Substitutions in an antibody Fv against a BON domain protein

The target is a BON domain-containing protein from Streptomycetaceae: MTGADTTEYRVARLRERLAADPTAELGVRAEARGDGVLLTGTVPTAGCREEILRVAREELGDVPLRSDLVLADATAPDHPEDLA

The starting binder is an antibody Fv: VH: QVQLVQSGAEVKKPGASVKVSCKASGYKFRYLSMNWMRQAPGQGLEWMGWILRKSGITKYADKFQGRVTFTLDTSISTAYMELSRLRSDDTAVYYCAREGPPSPHLDYWGQGTLVTVSS VL: DVVMTQSPLSLPVTLGQPASISCRSSQSLLLSNGYSMIHWYLQKPGQSPQLLIYKASNRDSGVPDRFSGSGSGTDFTLKISRVEAEDVGVYYCMQSLQFPLTFGQGTKLEIK

The site spans two helical stretches of the target, one carrying Y9, R10, A12, R13, E16 and R17, the other R57, E58 and E59, followed by a loop at G61 and D62. Binder residues take the prefix H: or L: for the heavy or light chain and are numbered sequentially along each; target residues have no prefix. All structures and effects on binding described here come from computational prediction, not from experiment. Each mutant is made from, and compared with, the best design so far, called the parent.

What does H:L52F do, enlarging a CDR-H2 leucine that rests against A12, R13 and E16?

Prediction: The mutant ranks far lower, and no reliable pose emerges. The ring may be too bulky for a spot so close to the helix.

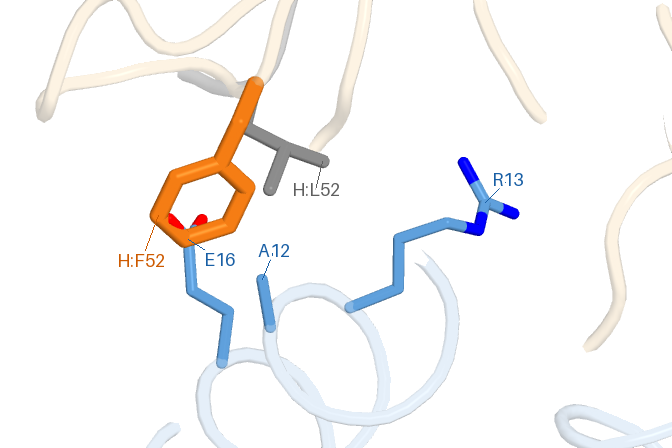
H:L52F beside A12, R13 and E16, with the old side chain gray, the new one orange and the target residues blue. In every panel, a dashed line is a polar contact in that particular model; the text goes by what most predictions agree on, which may be fewer bonds.

How does the same exchange fare in CDR-L1, where L:L31F replaces a leucine touching R57, E58 and G61?

Prediction: The ranking is about level, and the parent stays. The ring meets R10, L60 and G61 in a shifted pose. H:E99 gains a hydrogen bond to Y9, while H:W50 and H:L52 leave R13, so gains and losses may cancel.

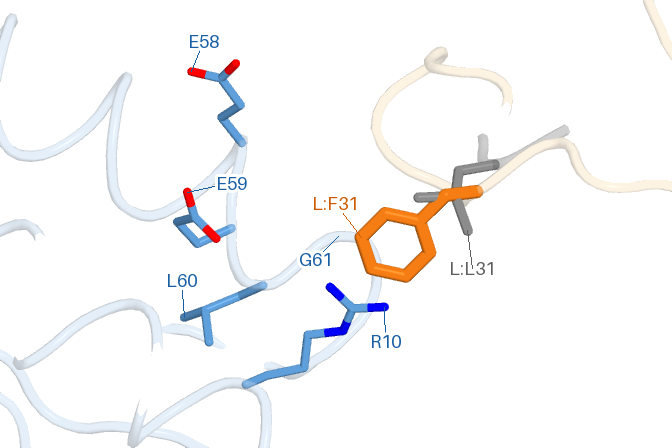
L:L31F with target R10, E58, E59, L60 and G61.

Next door, a serine only grazes R57. What follows from L:S32G?

Prediction: The mutant underperforms in silico, and its placement is uncertain. So faint a contact explains little, though glycine may loosen the loop.

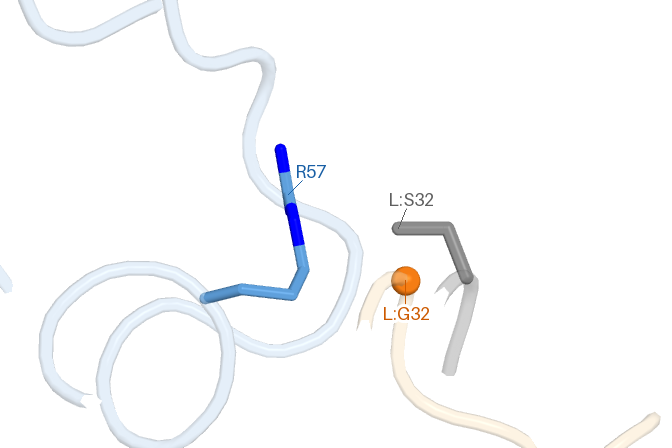
L:S32G near target R57.

What if H:P104Y replaces a CDR-H3 proline that brushes E58, while L:F99E replaces a CDR-L3 phenylalanine lying against R13?

Prediction: The predicted effect is negative, with no dependable pose. Glutamate could in principle pair with arginine, but it gives up a broad packing surface. Either substitution could be responsible.

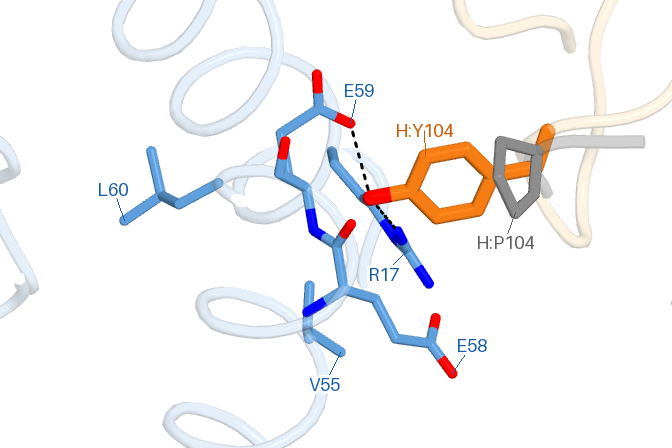
H:P104Y with target R17, V55, E58, E59 and L60.

H:E99, in CDR-H3, forms salt bridges with R13 and R17 but sits near the like-charged E59; L:P100 has no consistent contact. What comes of H:E99R with L:P100R?

Prediction: A large predicted loss follows, and the binder cannot be placed with confidence. An arginine facing two arginines plausibly turns attraction into repulsion, although removing the proline may also disturb CDR-L3.

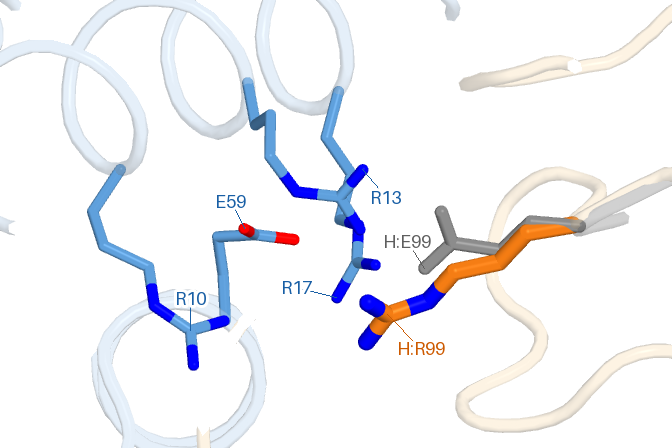
H:E99R among target R10, R13, R17 and E59.

How does L:L31Q fare, putting a polar amide where leucine meets R57, E58 and G61?

Prediction: It is far inferior by the score and yields no trustworthy pose. Since phenylalanine is tolerated in this parent, the position seems to need nonpolar packing despite its charged neighbours.

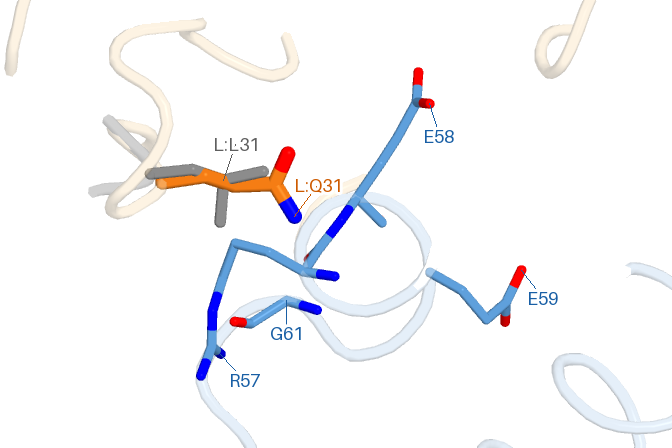
L:L31Q beside target R57, E58, E59 and G61.

And if L:L31Q is joined by H:L32N, which replaces a CDR-H1 leucine lying on E16 and R17?

Prediction: The pair ranks far lower, its pose unresolved. L:L31Q is enough for a large loss, so the asparagine's own effect is unknown.

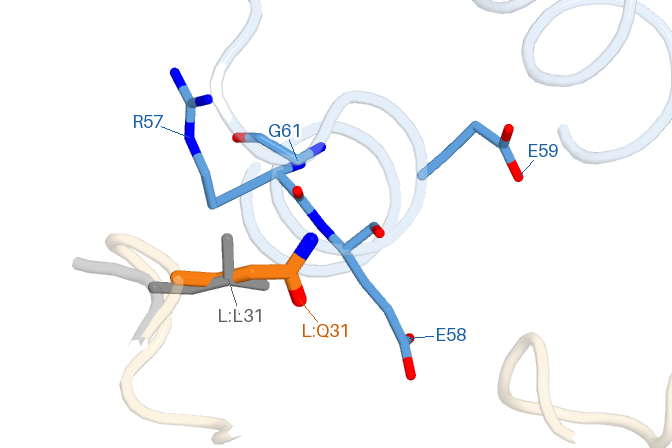
L:L31Q in the double mutant, with target R57, E58, E59 and G61.

Another CDR-H3 proline makes no steady contact with the target. What does H:P102Y do?

Prediction: This mutant outperforms the parent by a wide margin in silico and takes its place. The tyrosine hydrogen-bonds to the backbone of A20 and makes a backbone hydrogen bond with R54. H:G100 and H:P101 gain backbone hydrogen bonds to R17, and L:N33 reaches R57. Tyrosine probably adds reach, while removing proline's constraint may let the loop settle against the helices.

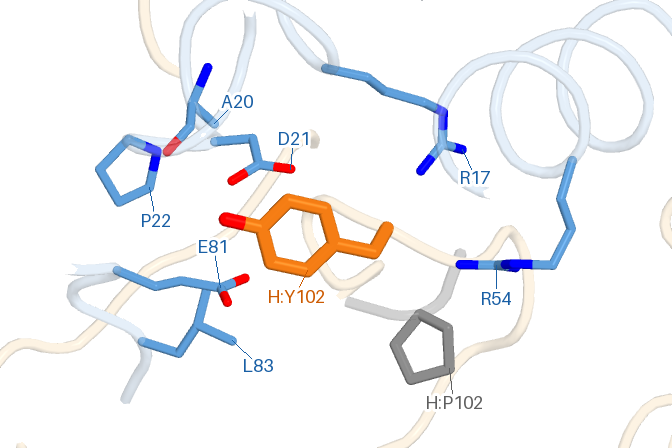
H:P102Y with target residues including R17, A20, D21 and R54.

In the new parent, H:K54 touches E16 and makes a backbone hydrogen bond to it, while L:F99 lies on R10 and R13. What do H:K54R and L:F99L do together?

Prediction: The predicted effect is strongly negative, and no convincing pose is found. Both substitutions keep their broad chemical class, so shape may matter at one position or both.

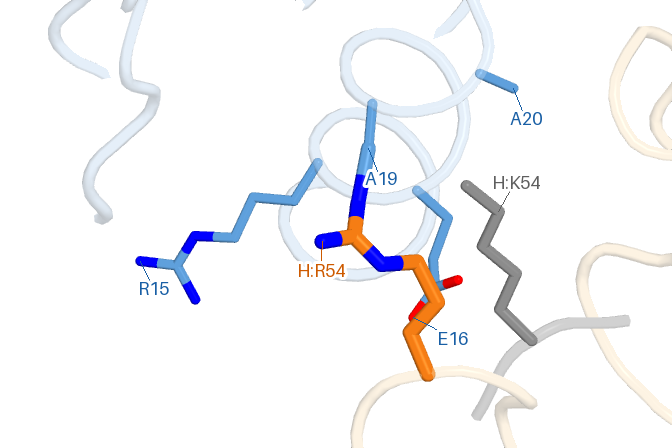
H:K54R near target R15, E16, A19 and A20.

H:L32 now contacts R13, E16 and R17, and H:I57, in CDR-H2, contacts Y9. What about H:L32P with H:I57M?

Prediction: There is a predicted gain, and both join H:P102Y in the parent. Proline keeps E16 and R17, and methionine spans Y9 and A12. Elsewhere, H:Y102 meets V55, L:Q98 meets D62 and L:F99 meets Y9. A compact ring and a longer, flexible side chain may seat the binder more snugly, but their contributions cannot be separated.

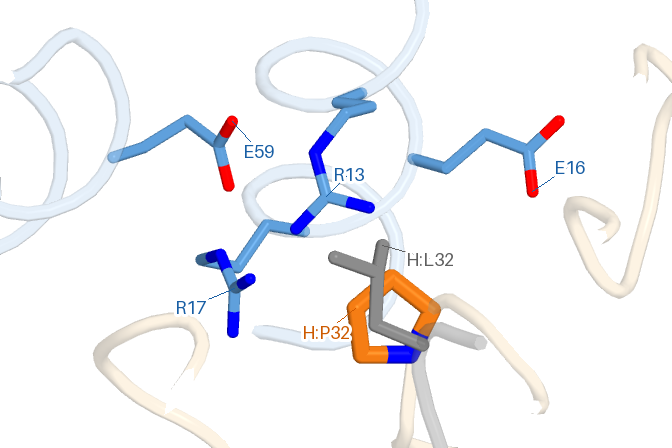
H:L32P beside target R13, E16, R17 and E59.

How does this parent respond to H:K54R, at the E16 contact, combined with L:L31F, at the contact with R57, E58 and G61?

Prediction: The mutant ranks far lower. Arginine retains E16 and adds A19, while phenylalanine turns to R10, L60 and G61. The pose moves: H:K59 gains a salt bridge with D5, but H:P32 loses R17, and H:W50 and H:L52 lose R13. New peripheral contacts apparently do not repay the central ones.

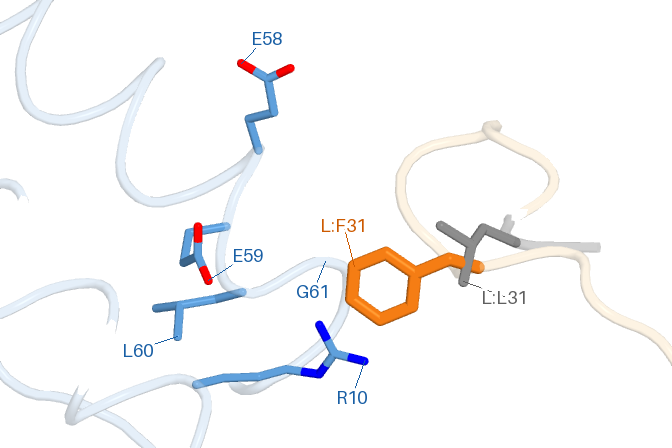
L:L31F in the double mutant, with target R10, E58, E59, L60 and G61.

What happens when that leucine, on R57, E58 and G61, is changed alone by L:L31F?

Prediction: The result is far inferior by the score. The ring again finds R10, L60 and G61, and the same heavy-chain contacts with R13 and R17 disappear as the pose shifts. This substitution is neutral in the starting design, which suggests that the shift costs more once the heavy chain fits better.

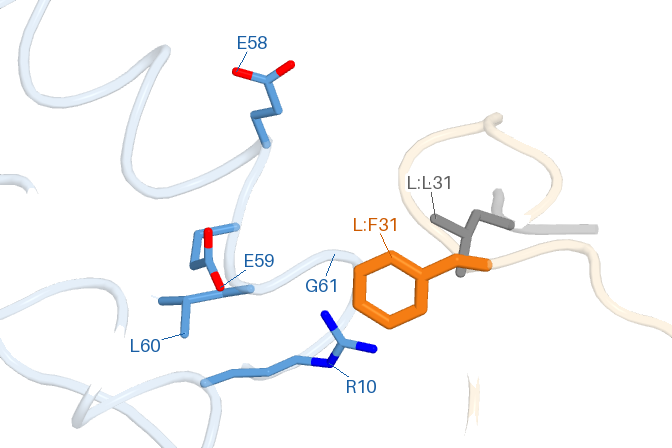
L:L31F alone, with target R10, E58, E59, L60 and G61.

H:L52 still lies on A12, R13 and E16, and H:P101 has a backbone hydrogen bond to R17. What do H:L52F and H:P101F bring?

Prediction: The mutant underperforms in silico. H:F101 keeps that bond and adds A20 and D21, but H:F52 lacks the A12 contact, H:M57 leaves Y9, and H:K54 no longer packs against E16. Crowding in CDR-H2 would fit both mutants carrying H:L52F.

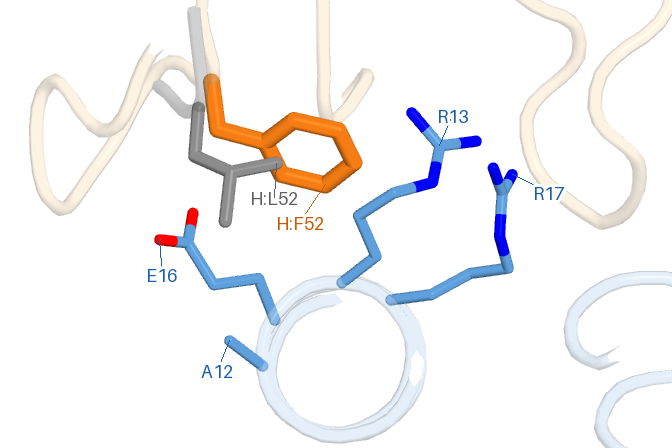
H:L52F with target A12, R13, E16 and R17.

What of L:L101F, at a CDR-L3 leucine with no lasting target contact?

Prediction: It brings a large predicted loss. The ring only skims R13, while L:L31 loses R57, L:L97 loses D62, and the hydrogen bond from L:Q98 to D62 goes. The extra bulk may displace the light-chain loops.

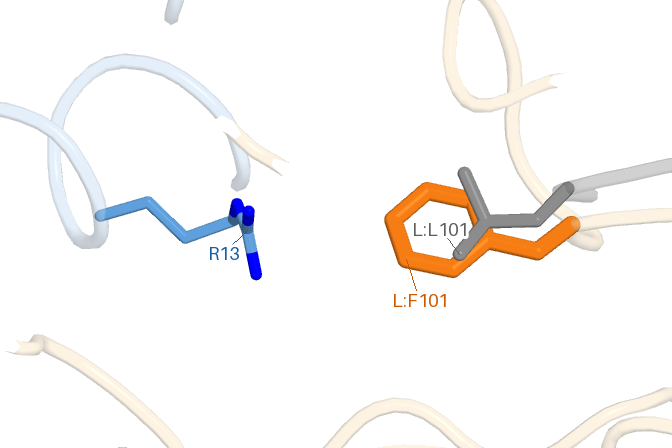
L:L101F near target R13.

L:F99 now lies against Y9, R10 and R13. What does L:F99L do by itself?

Prediction: It ranks far lower, without a reliable pose. This could account for the earlier loss alongside H:K54R. Nonpolar character alone seems insufficient here; a flat aromatic face probably suits the tyrosine and arginines better.

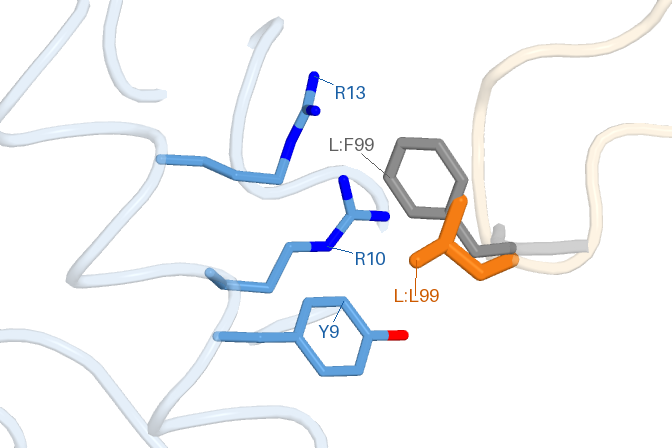
L:F99L with target Y9, R10 and R13.

The best design carries H:L32P, H:I57M and H:P102Y: VH: QVQLVQSGAEVKKPGASVKVSCKASGYKFRYPSMNWMRQAPGQGLEWMGWILRKSGMTKYADKFQGRVTFTLDTSISTAYMELSRLRSDDTAVYYCAREGPYSPHLDYWGQGTLVTVSS VL: DVVMTQSPLSLPVTLGQPASISCRSSQSLLLSNGYSMIHWYLQKPGQSPQLLIYKASNRDSGVPDRFSGSGSGTDFTLKISRVEAEDVGVYYCMQSLQFPLTFGQGTKLEIK

It ranks far higher than the start, and its predicted interface is moderately confident.

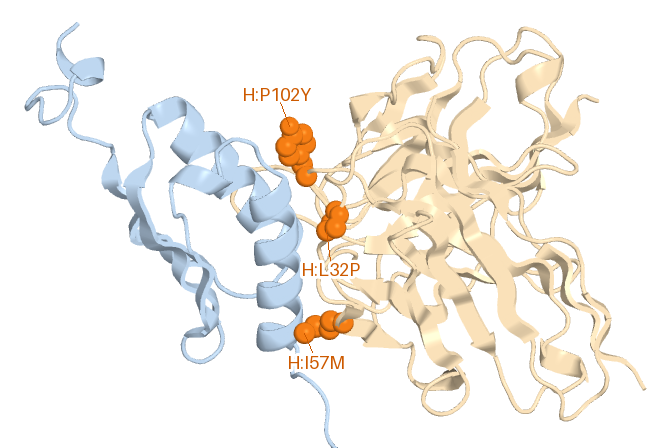
The final complex, with the target pale blue, the binder pale orange and the substituted side chains as orange spheres.

What, then, does this target want? The predictions favor an acidic H:E99 facing R13 and R17, with CDR-H2 hydrogen bonds to E16 and nonpolar packing from H:W50 and H:L52 along the same helix. They favor tyrosine at H:102, the only single substitution to give a gain, which ends up against V55 while the neighbouring backbone holds R17. Proline at H:32 and methionine at H:57 are supported as a pair. On the light chain, they favor an aromatic L:F99 over Y9, R10 and R13, and leucine at L:31 against R57, E58 and G61.

They disfavor extra bulk at H:52, at L:101 and, in the improved design, at L:31, as well as glutamine at L:31, glycine at L:32 and loss of the ring at L:99. Reversing the charge at H:99 also looks unfavorable, though that evidence comes only from a double mutant.